# Side-chain replacements in an antibody Fv against an Actinomycetota DUF3263 domain-containing protein

Target sequence: MTDLDTVPLTDRDRAILDFERSWWTRGGVKETAIGEELELSASRYYALLAEIMDMPAAMDHDPLLVRRLRRLRDARRRSRAAGAEAARDADAGGRP

Starting Fv: VH: QVQLQQSGAELVRPGTSVKMSCKAAGYTSTKGEIGWIKQRPGHGLEWIGDIYLSDGKTNYNEKFKVKATLTADTSSVTAYMQLSSLTSEDSAIYYCTRDKSSDVDYWGQGTLVTVSA VL: DIVMTQSPSSLAMSVGQKVTLSCKSSQSLLQFLSGKDSLAWYQQKPGQSPKMLVYFASNRYSGVPDRFIGSGSGTDFTLTISSVQAEDLADYFCQQSVGHLYTFGAGTKLELK

Backbone model:
Amino acid sequence: MTDLDTVPLTDRDRAILDFERSWWTRGGVKETAIGEELELSASRYYALLAEIMDMPAAMDHDPLLVRRLRRLRDARRRSRAAGAEAARDADAGGRP
Amino acid sequence: QVQLQQSGAELVRPGTSVKMSCKAAGYTSTKGEIGWIKQRPGHGLEWIGDIYLSDGKTNYNEKFKVKATLTADTSSVTAYMQLSSLTSEDSAIYYCTRDKSSDVDYWGQGTLVTVSA
Amino acid sequence: DIVMTQSPSSLAMSVGQKVTLSCKSSQSLLQFLSGKDSLAWYQQKPGQSPKMLVYFASNRYSGVPDRFIGSGSGTDFTLTISSVQAEDLADYFCQQSVGHLYTFGAGTKLELK
């Protein structure tokens, strides 16, 4: 019996997660590979990945990937916030 | 080479339904999405939704959830959009679109729908 | 929904002049997973379907002339045409793709004097 909290991943959902897991281990241009393998725009891919990674079924499918993506998202949000503050504060000074 | 061939112009009466088609010519893959965009003079472009061809999973702009129904036939690589309960507000050009390597990089020629009493 | 606001609504220019078109979003277009702003620019000539000029705010689409320059980040974006040509007479639209639903600006009409 399927619980609503365990809504299953679609074939596309799994393909997106599996591509994200394996991509960093090989060369080439990621955006080109996304288009060739999944026939999605890079922008669409990331929008879908962001939704998929919040599904309980995605955590069940690949918990290490999902935790890594969440850390990456959080780190990028912190880095941009810190960079914006530092740029605002430091741009008046020209110290080496 | 990908070309999106849309069905011809429609002249229809209020309160009826219309179904238009979008066929991917020269393209054999059943992966990917077909999107739909409405354009009225003076109102710009509105994204209606999209459908993933291989499993029929749809994604709708909330504004169009009742108005539009997206379906697909994977054997012919054809997407369909049905508009229901037509009013003059539905008179527009409707484009189908396809993404491959960047955002919306393929557009059909458009289907003109005219709703006239 | 993310509201996209374009300005000016129309603009008349002479060939060779620099044109700057503005697009502002009601929310940040930064996609944290990609680290990129999910903003595209389209050109639509009279009687034609739109065609992509720029994606990810600043990447020119294949075959687009170098005079089309996208820039900006967050909520403020610009399309610059460094030296307008006669063939650039068109409507220009910005579009966001941060979520799974796209929204478009109302457009800027570029006319030649």
């Amino acid at each position: 019996m399927t619980d609503l909290d365990t809504v299953p991943l679609t074939d596309r959902d799994r393909a997106i997660l599996d591509f994200e897991r394996s991509w960093w281990t090989r060369g080439g241009v990621k955006e080109t590979a996304i288009g060739e393998e999944l026939e999605l725009s890079a922008s669409r891919y990331y929008a879908l990945l962001a939704e998929i990674m919040d599904m309980p079924a995605a955590m069940d499918h690949d918990p290490l990937l999902v935790r890594r993506l969440r850390r990456l998202r959080d780190a990028r949000r912190r880095s941009r916030a810190a960079g914006a503050e530092a740029a605002r504060d430091a741009d008046a000074g020209g110290r080496p | 080479q990908v070309q999106l061939q849309q069905s011809g112009a429609e002249l229809v009466r209020p309160g009826t339904s219309v179904k238009m088609s979008c066929k991917a010519a020269g393209y054999t893959s059943t992966k990917g999405e077909i999107g739909w965009i409405k354009q009225r003079p003076g109102h710009g472009l509105e994204w209606i939704g999209d459908i993933y061809l291989s499993d029929g999973k749809t994604n709708y702009n909330e504004k169009f959830k009742v108005k539009a129904t997206l379906t697909a036939d994977t054997s012919s690589v054809t997407a369909y959009m049905q508009l229901s309960s037509l009013t003059s507000e539905d008179s527009a050009i409707y484009y189908c679109t396809r993404d491959k390597s960047s955002d919306v990089d393929y557009w059909g020629q458009g289907t003109l729908v005219t709703v006239s009493a | 929904d993310i509201v996209m606001t374009q300005s000016p609504s129309s603009l008349a220019m002479s060939v060779g002049q620099k044109v700057t078109l503005s697009c502002k979003s009601s929310q940040s277009l930064l996609q944290f997973l990609s680290g990129k702003d999910s903003l595209a620019w389209y050109q639509q000539k009279p009687g034609q379907s739109p065609k992509m000029l720029v994606y990810f705010a600043s990447n020119r689409y294949s075959g687009v002339p170098d005079r089309f320059i996208g820039s900006g980040s967050g909520t403020d974006f610009t399309l610059t045409i460094s030296s307008v040509q006669a063939e650039d007479l068109a409507d220009y639209f910005c579009q966001q793709s941060v979520g799974h639903l796209y929204t478009f600006g109302a457009g800027t009409k570029l006319e030649l004097k």

All structures and binding outcomes here come from computation rather than measurement. Numbering is sequential along each chain. Antibody residues carry VH or VL, and unprefixed residues belong to the target.

## The site

The site is mostly helical, with a loop running from Glu39 to Ser41. In the starting design, VH Tyr27, VH Ser29 and VH Arg98 make polar contacts with Glu39. VH Glu33 forms salt bridges with Arg12 and Arg44, and VH Asp50 also pairs with Arg44. From CDR-L1, VL Leu33 lies against Tyr46, Leu49, Ala50 and Met53, while VL Phe32 meets Arg73 and Arg76. This design is the first lead.

## Trial 1: VH Gly32→Asn, VL Gln31→Lys, VL Leu33→Met

These replacements are predicted to impair binding severely and are dropped. Originally, VH Gly32 grazes Leu38 and Glu39, VL Gln31 rests on Tyr46, and VL Leu33 covers the hydrophobic patch. The variant cannot be placed reliably on the target, so its contacts offer no explanation.

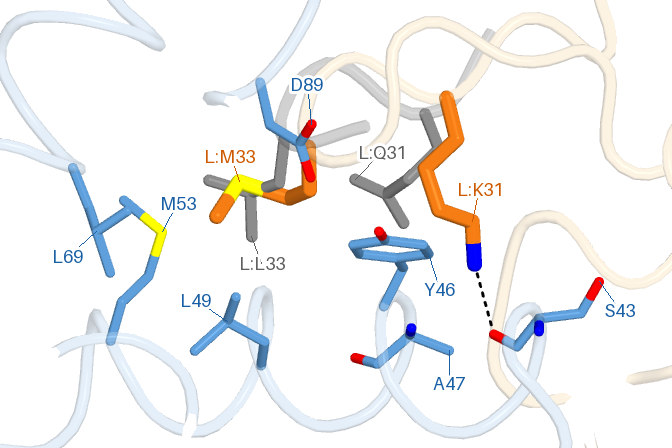
VL Leu33→Met and VL Gln31→Lys near Tyr46, Leu49 and Met53, with old side chains gray, new ones orange and target residues blue. Throughout, dashed lines are the polar contacts of just the one model drawn; some don't hold up in repeat predictions, and the text doesn't count them.

## Trial 2: VH Asp99→Pro

Predicted binding is essentially unchanged, and the lead stays. In CDR-H3, the aspartate touches Ser41, whereas proline lies against Glu39 and Leu40, and VH Gly32 gains a backbone hydrogen bond to Glu39. The exchange appears to be even.

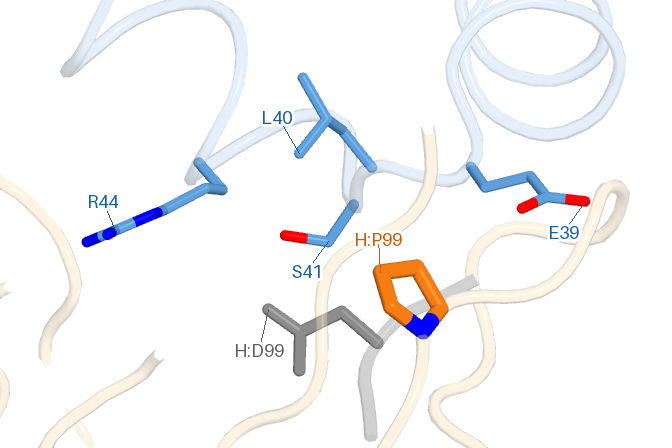
VH Asp99→Pro beside Glu39, Leu40, Ser41 and Arg44.

## Trial 3: VL Leu30→Tyr

This variant outperforms the lead in silico and takes its place. Leucine at this CDR-L1 position only brushes Arg80, but tyrosine settles against it. An aromatic ring offers arginine a broad, electron-rich face, which probably explains the gain.

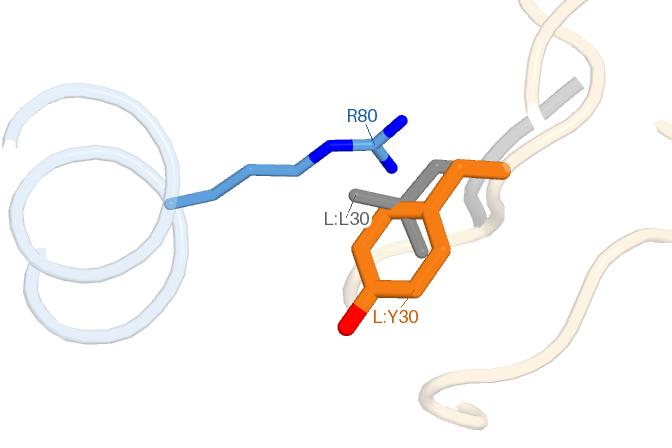
VL Leu30→Tyr beside Arg80.

## Trial 4: VH Glu33→Asp, VH Ser101→His, VL Gln31→Ile

The result is a predicted loss, so the current lead stands. The shorter VH Asp33 keeps the Arg12 salt bridge but loses Arg44 and Leu40. VL Ile31 largely withdraws from Tyr46, and VH His101, like serine, only skims the target. Either weakened contact could contribute.

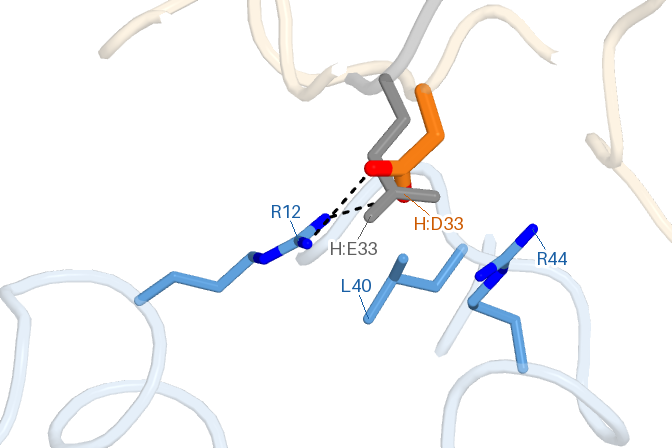
VH Glu33→Asp with Arg12, Leu40 and Arg44.

## Trial 5: VH Tyr52→Trp, VH Asp103→Arg, VL Leu33→Pro

This set underperforms badly in silico and is discarded. VH Trp52 retains tyrosine's contacts with Arg12 and Leu40, and VH Arg103 trades a faint Ser41 contact for a hydrogen bond to Thr32. VL Pro33 touches Tyr46 and Leu49 but gives up Ala50 and Met53, while VL Phe32 loses Arg77, Arg80 and its hydrogen bond to Arg76. Proline may distort CDR-L1, though its effect is not isolated.

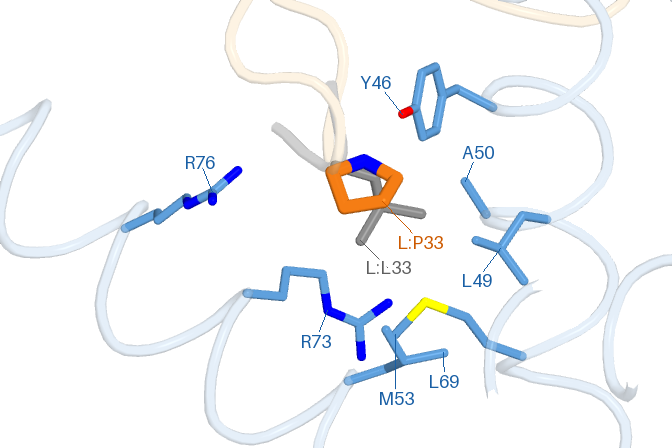
VL Leu33→Pro among Tyr46, Leu49, Ala50, Met53 and Arg76.

## Trial 6: VH Arg98→Gln, VH Val104→Leu, VL Phe32→Tyr, VL Leu33→Val

Together these are predicted to impair binding, and none is kept. Neutral VH Gln98 forfeits the Glu39 salt bridge, and VH Leu104 loses a marginal Ser41 contact. VL Tyr32 and VL Val33 preserve their predecessors' contacts, with the tyrosine adding Arg73. The missing charge pair is a possible cause, but only one of several.

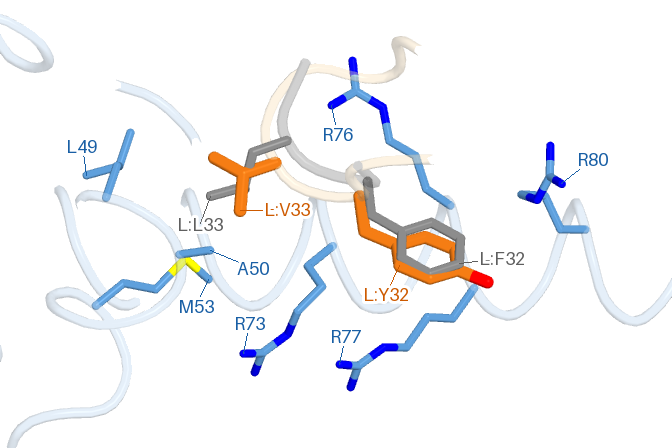
VL Leu33→Val and VL Phe32→Tyr near Leu49, Met53, Arg73 and Arg76.

## Trial 7: VL Gly99→Tyr

The computed outcome is a tie, leaving the lead in place. Despite its bulk, this CDR-L3 tyrosine merely grazes Ala47, as glycine does, and VL Phe32 slips off Arg80.

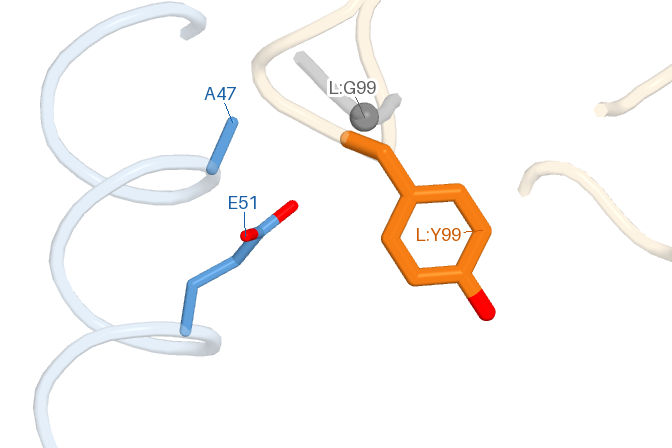
VL Gly99→Tyr near Ala47 and Glu51.

## Trial 8: VH Lys31→Gly

Predicted binding holds steady, and the lead keeps its lysine. Glycine loses the hydrogen bond to the Glu37 backbone and most contact with Glu39. These CDR-H1 interactions seem dispensable, perhaps because ordering a flexible lysine costs about as much as they return.

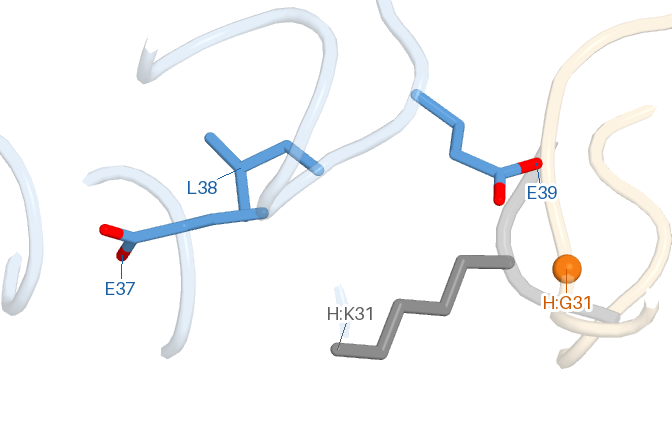
VH Lys31→Gly beside Glu37, Leu38 and Glu39.

## Trial 9: VH Ser101→Lys

There is no appreciable change in silico, so serine stays. It skims Gly35 and the stretch from Leu40 to Ala42, while lysine skims Gly35 and Glu36. The new positive charge comes near an acid without forming a salt bridge.

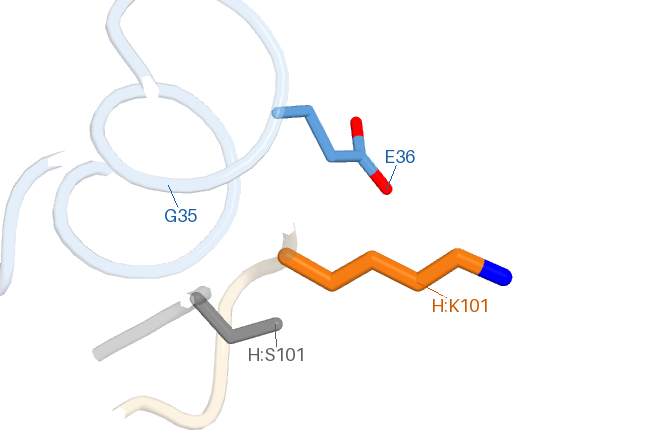
VH Ser101→Lys near Gly35 and Glu36.

## Trial 10: VH Tyr52→Trp, VL Tyr30→Gly, VL Gly35→Ile, VL Tyr102→Phe

A large predicted loss rules this combination out. In the current lead, VH Tyr52 contacts Arg12 and Leu40, VL Tyr30 meets Arg80, VL Gly35 brushes Arg76, and VL Tyr102 rests on Arg44. The variant has no dependable modelled arrangement. Removing the ring at VL position 30 may contribute, but the cause is unresolved.

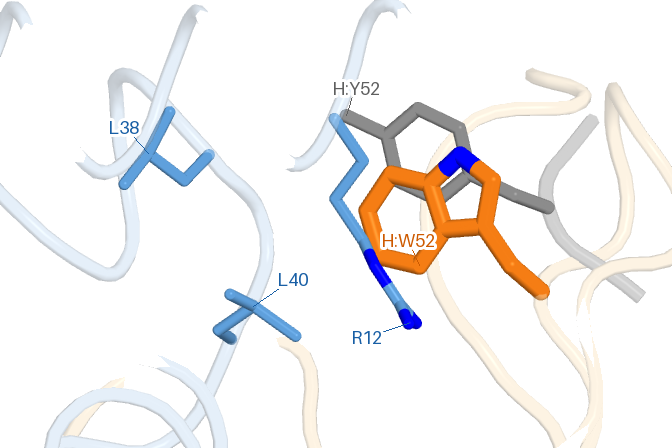
VH Tyr52→Trp with Arg12, Leu38 and Leu40.

## Trial 11: VH Arg98→His, VH Asp99→Ser, VH Ser101→Asn, VL Gly35→Tyr

This variant matches the current lead in silico and is not adopted. VH His98 loses the Glu39 salt bridge, and VH Ser99 loses a hydrogen bond to the Ser41 backbone. VH Asn101 and VL Tyr35 remain peripheral. The contacts do not explain the tie, but it suggests that this salt bridge is not essential.

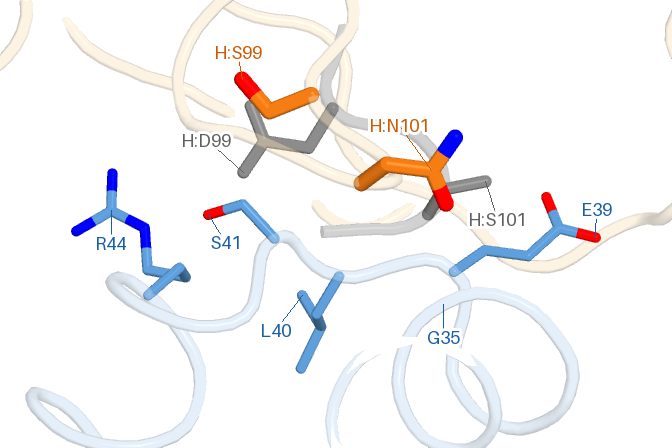
VH Asp99→Ser and VH Ser101→Asn near Gly35, Glu39, Leu40 and Ser41.

## Trial 12: VH Glu33→Asp, VL Ser97→Leu, VL His100→Leu, VL Tyr102→Leu

These replacements are predicted to improve binding, and all enter the current lead. In CDR-L3, VL Leu100 exchanges hydrogen bonds with Arg44 and Glu51 for packing against Ala47, Leu48 and Glu51. VL Leu97 touches Ser43 instead of hydrogen-bonding to it, and VL Leu102 leaves Arg44. VH Asp33 keeps its Arg12 salt bridge, while VH Asp99 takes over its pairing with Arg44.

Covering the nonpolar helix surface plausibly helps, though the credit is shared. Since VH Asp33 also appears in trial 4, its effect evidently cannot be read from either set alone.

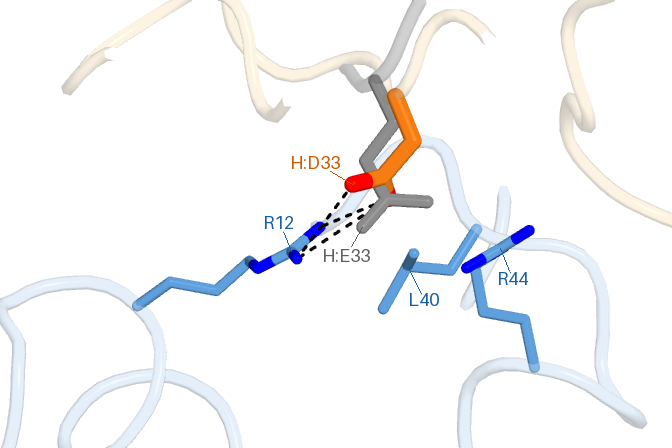
VH Glu33→Asp with Arg12, Leu40 and Arg44.

## Trial 13: VH Ser102→Asp, VH Asp105→His, VL Val98→Leu

A predicted gain makes this variant the current lead. Where serine brushes Thr32, VH Asp102 hydrogen-bonds to the Ala42 backbone, a suitable partner for a carboxylate. VH Lys100 gains contact with Glu39 and a backbone-to-backbone hydrogen bond with Leu40, although VH Asp99 loses its Arg44 salt bridge. VH position 105 stays off the target, and VL position 98 still only grazes Ala47. Better anchoring of CDR-H3 is a likely explanation.

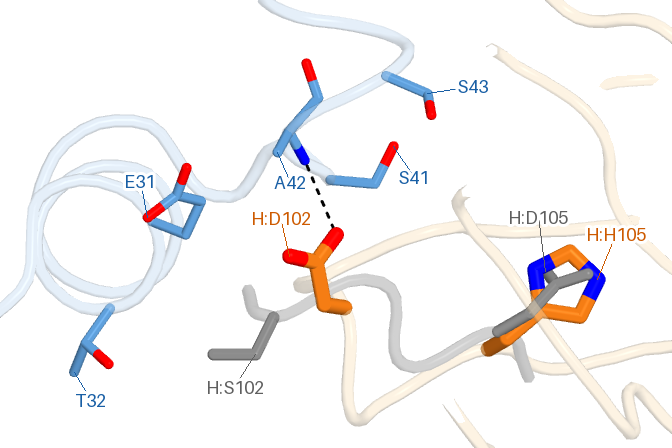
VH Ser102→Asp and VH Asp105→His near Thr32, Ser41, Ala42 and Ser43.

## Trial 14: VH Ser54→Ala, VH Asp55→Ser, VH Val104→Asn

Computed binding stays level, and the lead is retained. Of the original residues, only VH Asp55 reaches the target, faintly at Thr10, and no replacement makes a lasting contact.

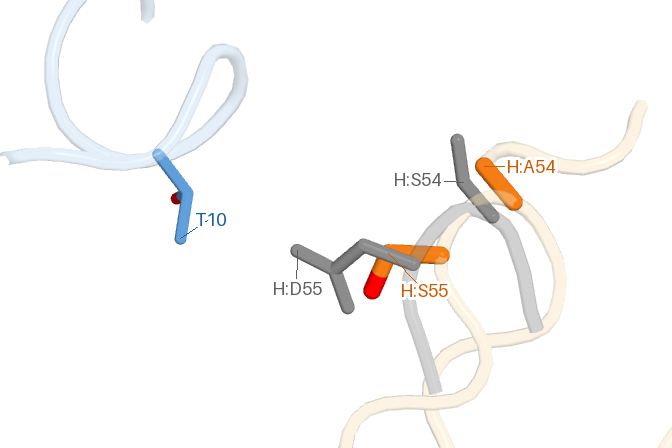
VH Asp55→Ser and VH Ser54→Ala near Thr10.

## Trial 15: VH Leu53→Pro

The replacement is neutral in silico and is not carried forward. Neither side chain engages the target, and this part of CDR-H2 appears to tolerate proline's rigidity.

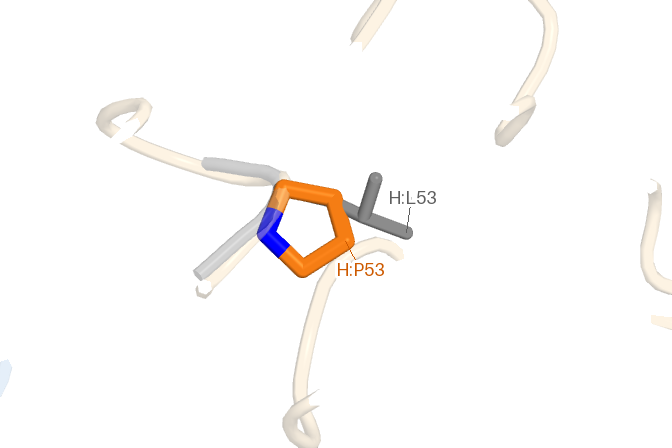
VH Leu53→Pro, with no target residue close enough to draw.

## Trial 16: VL Tyr30→Trp

Tryptophan brings neither a predicted gain nor a loss, so tyrosine remains. In the current lead, tyrosine only brushes Arg76. The larger ring lies against Arg76 and Arg80, but VL Phe32 loses Arg77 and Arg80 while gaining Met53. The neighbouring rings may be competing for the same surface.

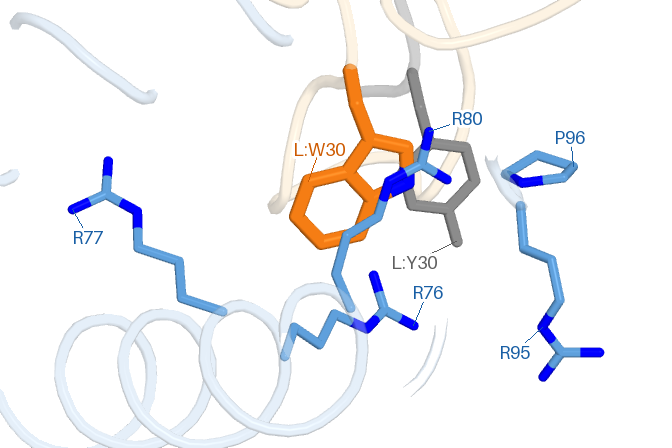
VL Tyr30→Trp near Arg76, Arg77 and Arg80.

## The resulting design

The best design is the lead from trial 13, which combines the replacements of trials 3, 12 and 13. It far outperforms the start in silico, and its interface is modelled with confidence.

Final Fv: VH: QVQLQQSGAELVRPGTSVKMSCKAAGYTSTKGDIGWIKQRPGHGLEWIGDIYLSDGKTNYNEKFKVKATLTADTSSVTAYMQLSSLTSEDSAIYYCTRDKSDDVHYWGQGTLVTVSA VL: DIVMTQSPSSLAMSVGQKVTLSCKSSQSLYQFLSGKDSLAWYQQKPGQSPKMLVYFASNRYSGVPDRFIGSGSGTDFTLTISSVQAEDLADYFCQQLLGLLLTFGAGTKLELK

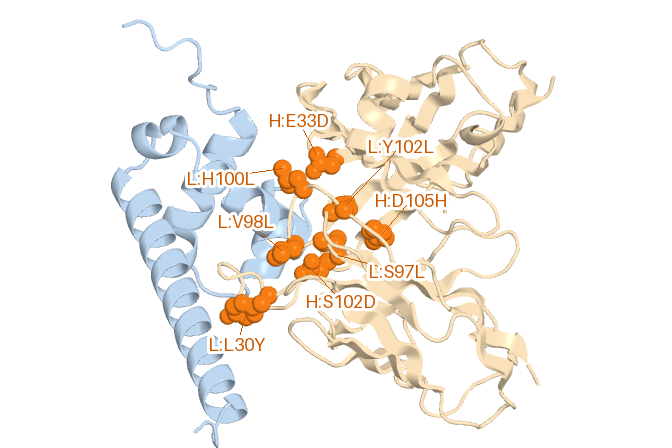
The final complex, with the target pale blue, the antibody pale orange and side chains that differ from the start as orange spheres.

## What this target wants from a binder

The predictions favor acids facing Arg12 and Arg44, supplied in the final model by VH Asp33, which reaches both, and VH Asp50. Glu39 takes hydrogen-bond donors, VH Tyr27 and VH Ser29, alongside VH Arg98. The backbone at Leu40 and Ala42 offers anchors for the VH Lys100 backbone and the VH Asp102 side chain.

On the helices, they favor leucines at VL position 33, against Tyr46, Leu49, Ala50 and Met53, and at VL position 100, against Ala47 and Leu48. The arginines from Arg73 to Arg80 suit aromatic rings, with VL Phe32 carrying the final contacts. VL Tyr30 gives the only gain traced to a single replacement, and enlarging it adds nothing.

The predictions argue against replacing VL Leu33, VL Gln31 or VH Tyr52, since every set that does so loses, although none is tested alone. They also give little reason to add bulk or charge at peripheral positions such as VL 99 and VH 101, where the new side chains find no firm partner.